Nanobody substitutions against an Alteromonadales LUD domain protein

The target was a LUD domain-containing protein from Alteromonadales. Its binding site combined a helix near the N terminus, the edge of a beta strand and the surrounding loops. All structures and outcomes described here were computed, and none was measured.

Target sequence: MSSRDQILQALGQITLPDQPLPVIDVEPNTEDLPGQYEASLAKVGGTLVRVTSLDEIQTYLNDRMEEGGQVMSLVEGLTGNRELNEQAHDLRDVDHTLVSAEFAVAENGAVFIKDTVTGHRVAPYITEHLAAVVKADAIYPTMHQAAPAIDLAPGSHGAFIAGPSKTADIEQALVIGAHGASSMTVFLLS

Starting nanobody sequence: QVQLQESGGGLVQAGGSLRLSCAVSGSLSGAWTMDWYRQAPGKQRELVASLTSDGEQKYADSVKGRFTITRDNAKNTVYLQMNSLKPEDTAVYYCHAMEIIEYFSGFFFIYWGQGTQVTVSS

The two are predicted to dock like this:
Amino acid sequence: MSSRDQILQALGQITLPDQPLPVIDVEPNTEDLPGQYEASLAKVGGTLVRVTSLDEIQTYLNDRMEEGGQVMSLVEGLTGNRELNEQAHDLRDVDHTLVSAEFAVAENGAVFIKDTVTGHRVAPYITEHLAAVVKADAIYPTMHQAAPAIDLAPGSHGAFIAGPSKTADIEQALVIGAHGASSMTVFLLS
Amino acid sequence: QVQLQESGGGLVQAGGSLRLSCAVSGSLSGAWTMDWYRQAPGKQRELVASLTSDGEQKYADSVKGRFTITRDNAKNTVYLQMNSLKPEDTAVYYCHAMEIIEYFSGFFFIYWGQGTQVTVSS
Repeated sequence: MSSRDQILQALGQITLPDQPLPVIDVEPNTEDLPGQYEASLAKVGGTLVRVTSLDEIQTYLNDRMEEGGQVMSLVEGLTGNRELNEQAHDLRDVDHTLVSAEFAVAENGAVFIKDTVTGHRVAPYITEHLAAVVKADAIYPTMHQAAPAIDLAPGSHGAFIAGPSKTADIEQALVIGAHGASSMTVFLLS
Repeated sequence: QVQLQESGGGLVQAGGSLRLSCAVSGSLSGAWTMDWYRQAPGKQRELVASLTSDGEQKYADSVKGRFTITRDNAKNTVYLQMNSLKPEDTAVYYCHAMEIIEYFSGFFFIYWGQGTQVTVSS
């Protein structure tokens, strides 16, 4: 199966149902949604870190900066050493980006991120390491249950991101529009 | 940056026809879907029609045989032709798109248009 065929199948799987009455015969399992999410995230190559405060996340960012990393935080209350620029090319040397996610999806390891939070379609997601913060009570079992939680203003957009990219060529991603981080960490904030 | 712009909504009598347009500014890369959703007052938003970049079409049962989704590649515009309209079709109609920018699992962008009102009077 070609990469194009795989992509078209994934797009069809994301298309929301046409009725609220279920055609889907699978009951969602709501026991231990954080554990289910962690398992799914691991399958796609991401890492879950459970935290109870922003201070724990700040420690992670501080460690990356002490290691000489260029860290961009787009989360209120968390501080990096790089600021968001208007041009995506100006962000090529950013090593780590931290964003807020609106929710996570247990079945596939995805997080949902509004682009209105970042101000750029692609720039925050093209750094080598992506981290997202999501509240522990904002995990949906399936994409079907997550669909009503997609809160995009008319004329806006957002992104589902399920784990890291399999491509490491950031320059190719910027030129051809195919991109993603080479690592992904999700902070589950309780 | 990709933006979606709907047009063609309005008031029409039952049995009439209307064509909605969704113009895409910017470029959708690679693989994508373009869809029409609608939301009637007090109801959940529902999928009406879907078109994939490879030409596959899907319709809600309530509109099959009456609605047709098409695309004009030259104009980068998706249309919803609505025939035999019923009062039950009264809703705000939204253009929606999804795209994969990366050739790996789970990295999708979602776009919504502003919405256009369709009112079908009896």

The starting binder laid CDR3 along the target strand, with backbone hydrogen bonds from F108 to target F160 and from I110 to target G158. Framework residues W112 and G113 continued the pairing along the target's G155–S156 loop. Binder T33, M98 and I100 rested against the helix around target L11.

The first variant, F107I, replaced a CDR3 phenylalanine that lay against target Y125 and I161. Predicted affinity fell. No reliable pose emerged, though the shorter, branched side chain may have covered that surface less well than the ring.

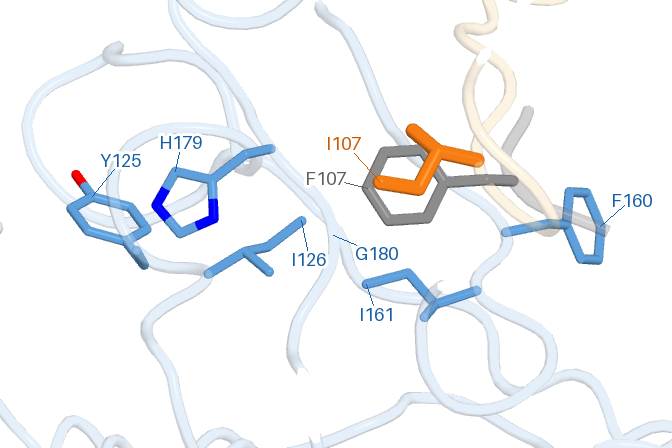
Binder F107I near target Y125 and I161, with the old side chain gray, the new one orange and target residues blue. These views use one predicted model apiece and draw its polar contacts as dashes; the text follows the consensus of the predictions, so the two can differ.

D54N+F109N changed a CDR2 aspartate that grazed target L8 and a CDR3 phenylalanine that contacted target Y125 and A159. The pair was expected to reduce affinity, and the binder could not be placed with confidence. Trading a packed ring for a polar amide was the likelier cause, although neither substitution was tested alone.

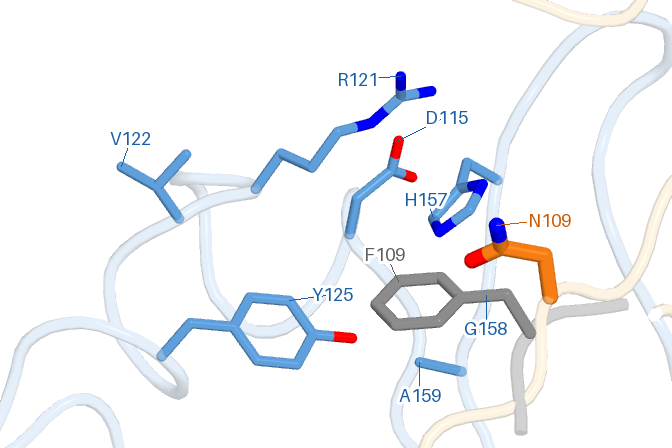
Binder F109N near target R121, Y125 and A159.

S29W+S105L enlarged two binder serines: S29 in CDR1, which had no lasting target contact, and S105 in CDR3, which brushed target V44 and A162. Predicted affinity fell, leaving the starting sequence as the working design. With the pose uncertain, contacts could not explain the loss.

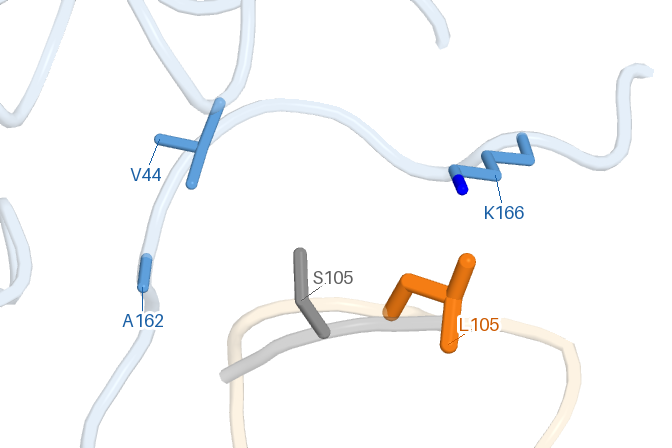
Binder S105L, overlaid on the earlier pose, beside target V44, A162 and K166.

Q57T+F107P combined a CDR2 position away from the interface with replacement of the ring that met target Y125 and I161. Predicted affinity rose, and both substitutions entered the working design. The binder shifted, with P107 only skimming target F160 and T57 still making no steady contact. Binder Q3 gained contact with target R121, while M98 lost target I14 and F104 lost target S165. Proline restricts the backbone and may have shaped CDR3 for strand pairing, but a contribution from Q57T could not be excluded.

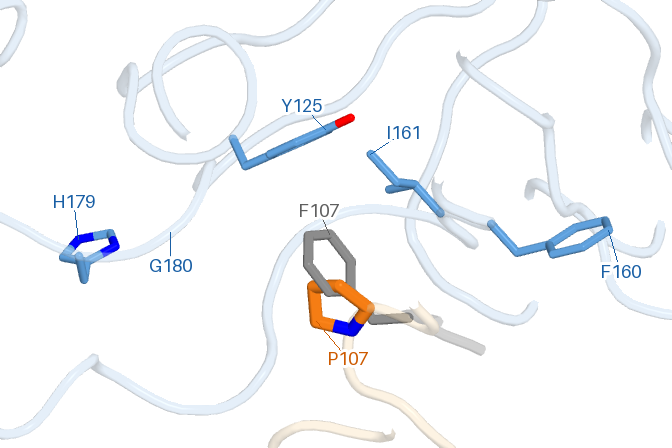
Binder F107P near target Y125, F160 and I161.

Y111F removed the hydroxyl from a CDR3 tyrosine resting on target H157. Predicted affinity was essentially unchanged, and the tyrosine was kept. F111 contacted target H157 and R121, while binder Q3 lost its contact with R121. The hydroxyl apparently contributed little.

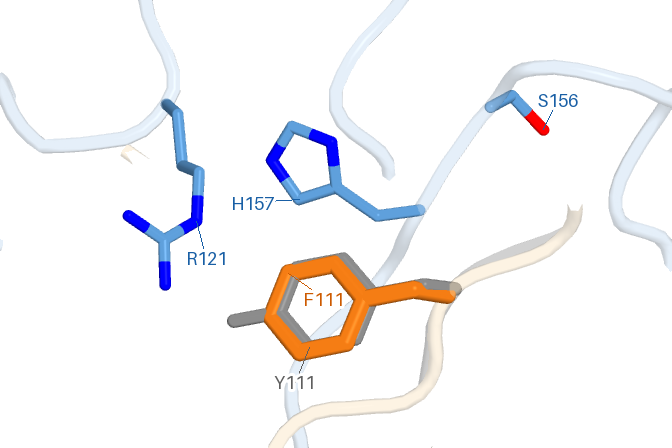
Binder Y111F beside target R121 and H157.

F108Y added a hydroxyl to the CDR3 residue that packed against target I14 and F160 and paired with the F160 backbone. This was expected to reduce affinity sharply. No dependable pose was obtained, but the surrounding target surface is nonpolar and probably could not accommodate a longer side chain with a polar tip.

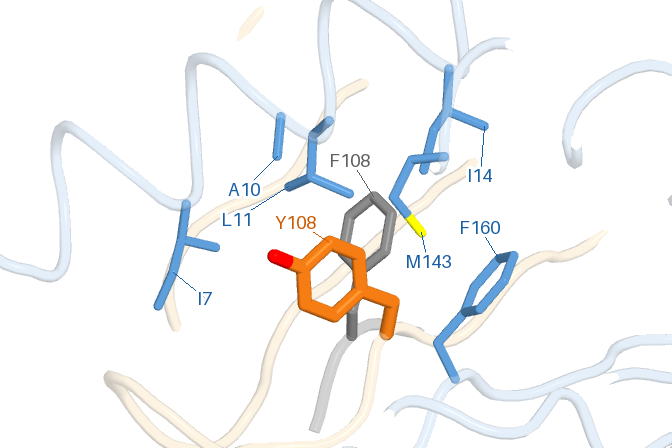
Binder F108Y among target I7, L11, I14, M143 and F160.

T33F+P107L altered a CDR1 threonine lying against target L11 and the proline that skimmed target F160. Predicted affinity fell, and the binding arrangement was unresolved. Crowding at the helix and loss of the proline's restraint were both plausible causes.

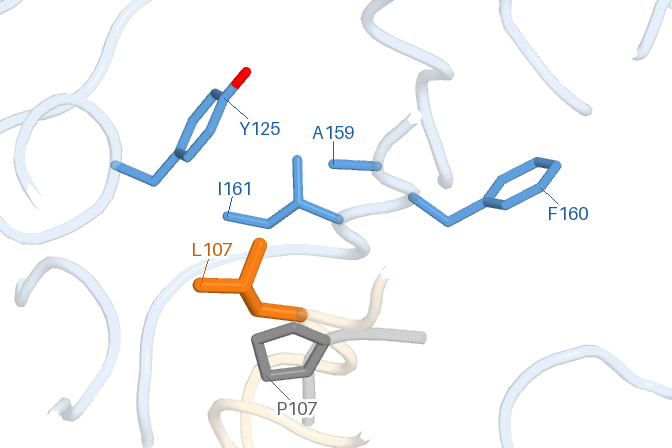
Binder P107L near target Y125, F160 and I161.

Y103S+S105P changed two CDR3 residues, of which Y103 had no persistent contact and S105 now lightly touched target K166. The combination was expected to enhance affinity and was carried forward. In a shifted pose, P105 settled against target V44 and A162, S103 grazed target K166, and binder Q3 left target R121. The proline may have both stiffened the loop and supplied a small nonpolar contact, although its effect was not separated from that of Y103S.

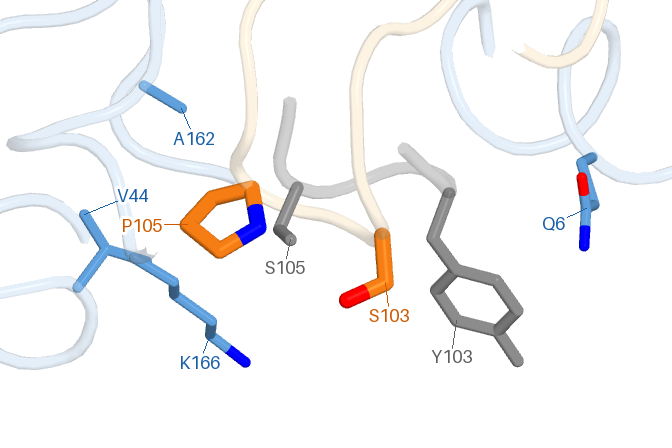
Binder Y103S+S105P near target V44, A162 and K166.

I110V shortened the CDR3 isoleucine that sat among target I150, L152 and F160 and hydrogen-bonded to the target G158 backbone. Predicted affinity fell steeply. The variant gave no trustworthy pose, but so large a penalty for one carbon suggested a closely fitted hydrophobic pocket.

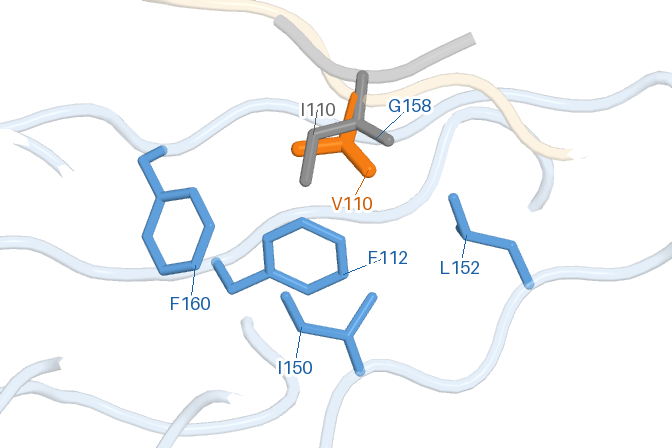
Binder I110V among target I150, L152 and F160.

P105G removed the proline ring from its place against target V44 and A162. A fall in predicted affinity followed. G105 kept only a faint contact with target A162, consistent with the proline having provided packing, rigidity or both.

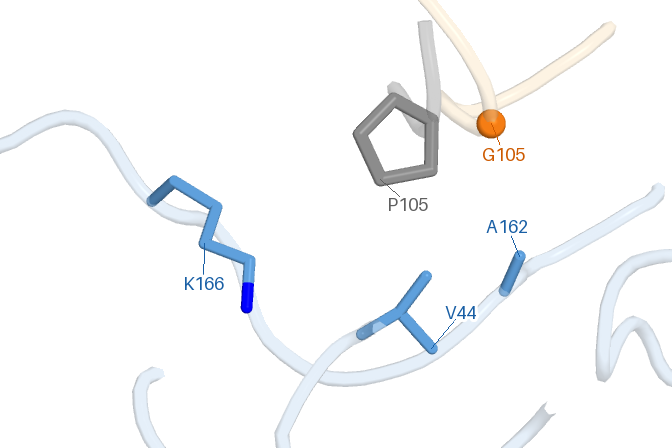
Binder P105G beside target V44 and A162.

F108L exchanged the aromatic ring, by then against target L11 and F160, for a smaller aliphatic side chain. Predicted affinity rose, and L108 joined the working design. Leucine preserved both contacts and the backbone hydrogen bond, while binder P105 lost contact with target A162. The contacts did not explain the gain; leucine may have fitted more easily between helix and strand while remaining nonpolar.

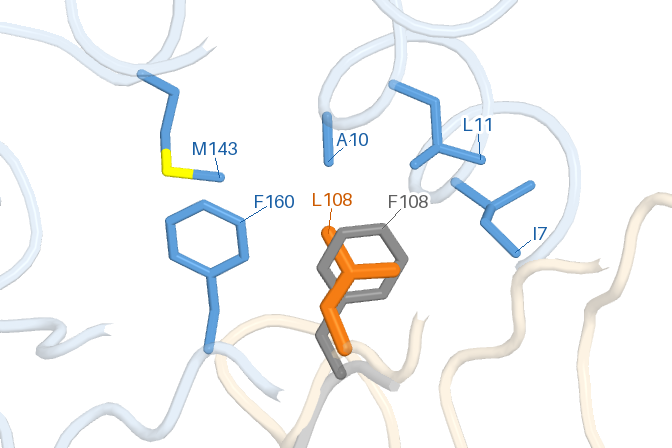
Binder F108L among target I7, L11 and F160.

K58D+I110V reversed a CDR2 charge outside the interface and trimmed the isoleucine lodged against target I150, L152 and F160. It was expected to reduce affinity greatly. V110 kept its backbone bond but packed against target F112 and F160, losing I150 and L152. The binder moved, and its Q114 parted from target G155. Given the earlier result for I110V alone, the valine probably sufficed to cause the loss.

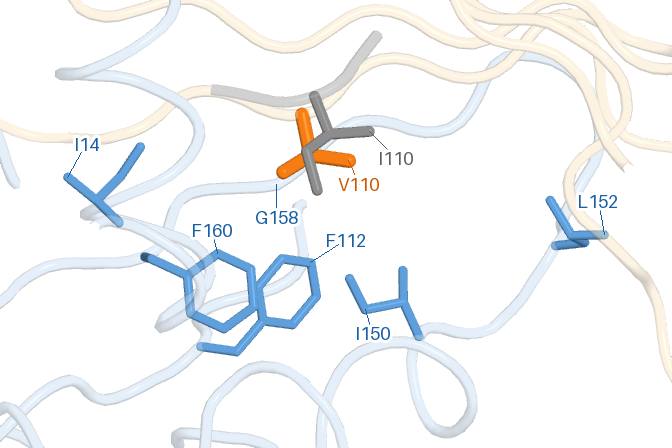
Binder I110V near target F112, I150, L152 and F160.

P107I+I110V paired the same shortening in the pocket with replacement of the proline at the edge of target F160. Predicted affinity fell by a wide margin. The pose shifted, I107 reached target Y125 and I161, and binder F104 and F109 gained contacts. However, V110 again exchanged target I150 and L152 for F112, and binder Q114 lost target G155. The added contacts apparently could not offset the altered pocket fit or loop shape.

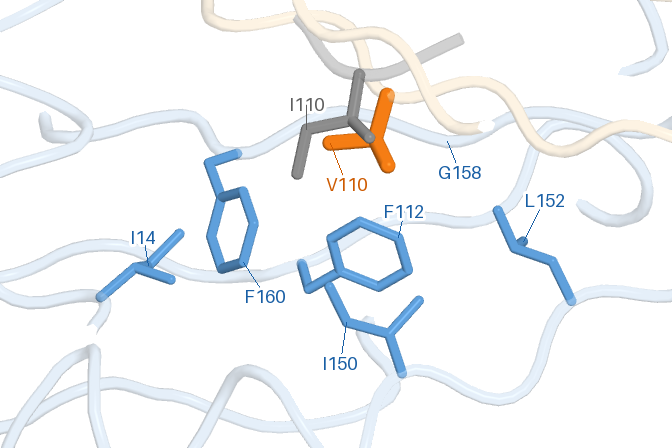
Binder I110V with target F112, I150, L152 and G158.

T33I+P107I placed isoleucines at two lightly engaged positions, where T33 brushed target I7 and L11 and P107 skimmed target F160. The result was a large fall in predicted affinity. In the shifted complex, I33 met target R4 and I7, and I107 met target Y125 and I161. Binder E99 also formed a salt bridge with target R121, and F104 reached target V122 and I126. These gains did not account for the outcome. Loop shape may have mattered more than packing at position 107, though T33I could also have been costly.

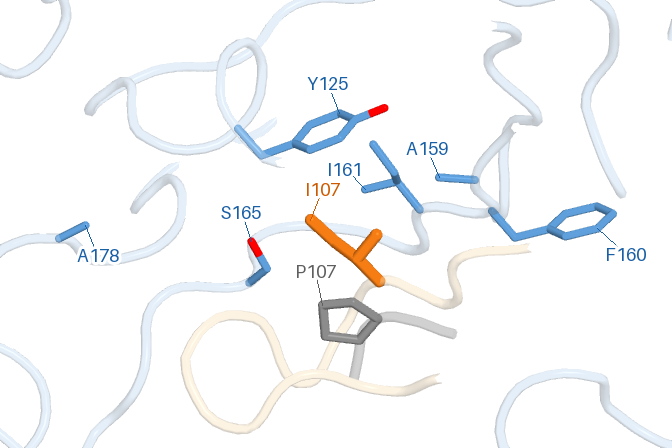
Binder P107I near target Y125, F160 and I161.

M98F+I110D changed the CDR3 methionine lying on target L11 and I14, along with the isoleucine held by target I150, L152 and F160. Together they were expected to reduce affinity severely, and no convincing pose was found. Burying a carboxylate in a nonpolar pocket was the likely problem, with the effect of M98F unknown.

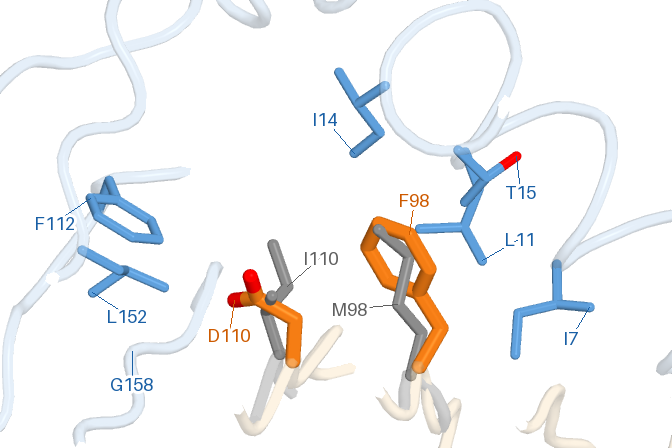
Binder M98F+I110D, overlaid on the earlier pose, near target L11, I14, F112 and L152.

I110V was then made alone on the working design containing L108, where I110 still contacted target I150, L152 and F160. Predicted affinity again fell sharply. V110 retained target L152, F160 and the backbone bond, but traded I150 for F112. The binder shifted, adding a hydrogen bond from S53 to target R4 and contacts from D54 to target L8 and P105 to target V44. Every resolved valine pose lacked target I150, suggesting that isoleucine's extra reach mattered.

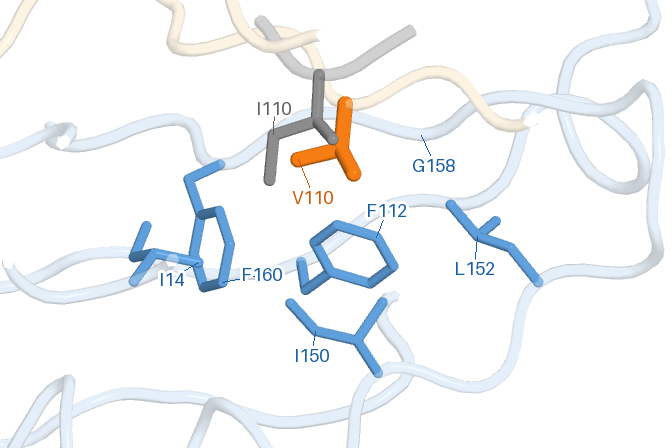
Binder I110V among target I14, F112, I150, L152 and F160.

The best design overall carried Q57T+Y103S+S105P+F107P+F108L. Its predicted affinity was far above that of the start, and its interface was modelled with confidence.

Final nanobody sequence: QVQLQESGGGLVQAGGSLRLSCAVSGSLSGAWTMDWYRQAPGKQRELVASLTSDGETKYADSVKGRFTITRDNAKNTVYLQMNSLKPEDTAVYYCHAMEIIESFPGPLFIYWGQGTQVTVSS

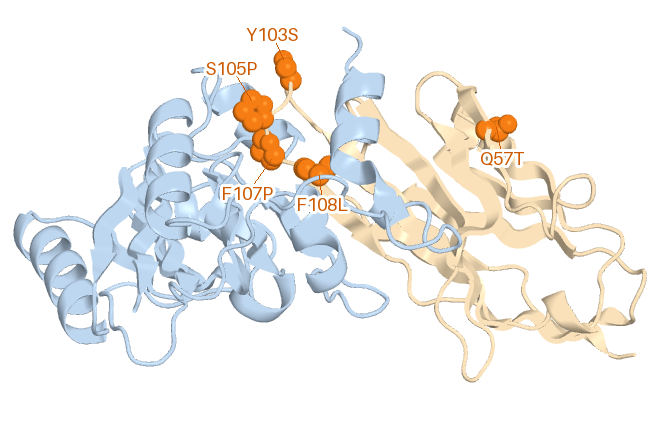
The final complex, with the target pale blue, the binder pale orange and side chains differing from the start as orange spheres.

The predictions favored a binder that paired its backbone at positions 108, 110, 112 and 113 with target G155–F160 and supported that pairing with closely fitted nonpolar side chains. Binder position 110 called for isoleucine, reaching target I150, L152 and F160. Position 108 did best with leucine against target L11 and F160, while 111 accepted tyrosine or phenylalanine against target H157. Binder M98, F109 and W112 remained part of the packing, although their preferences were not isolated. Earlier in CDR3, the predictions favored proline at 105 and, on evidence from paired substitutions, at 107. They argued against shortening or charging position 110, adding a hydroxyl at 108, putting glycine at 105, and giving up P107 for a larger hydrophobic residue, even one that made more contacts.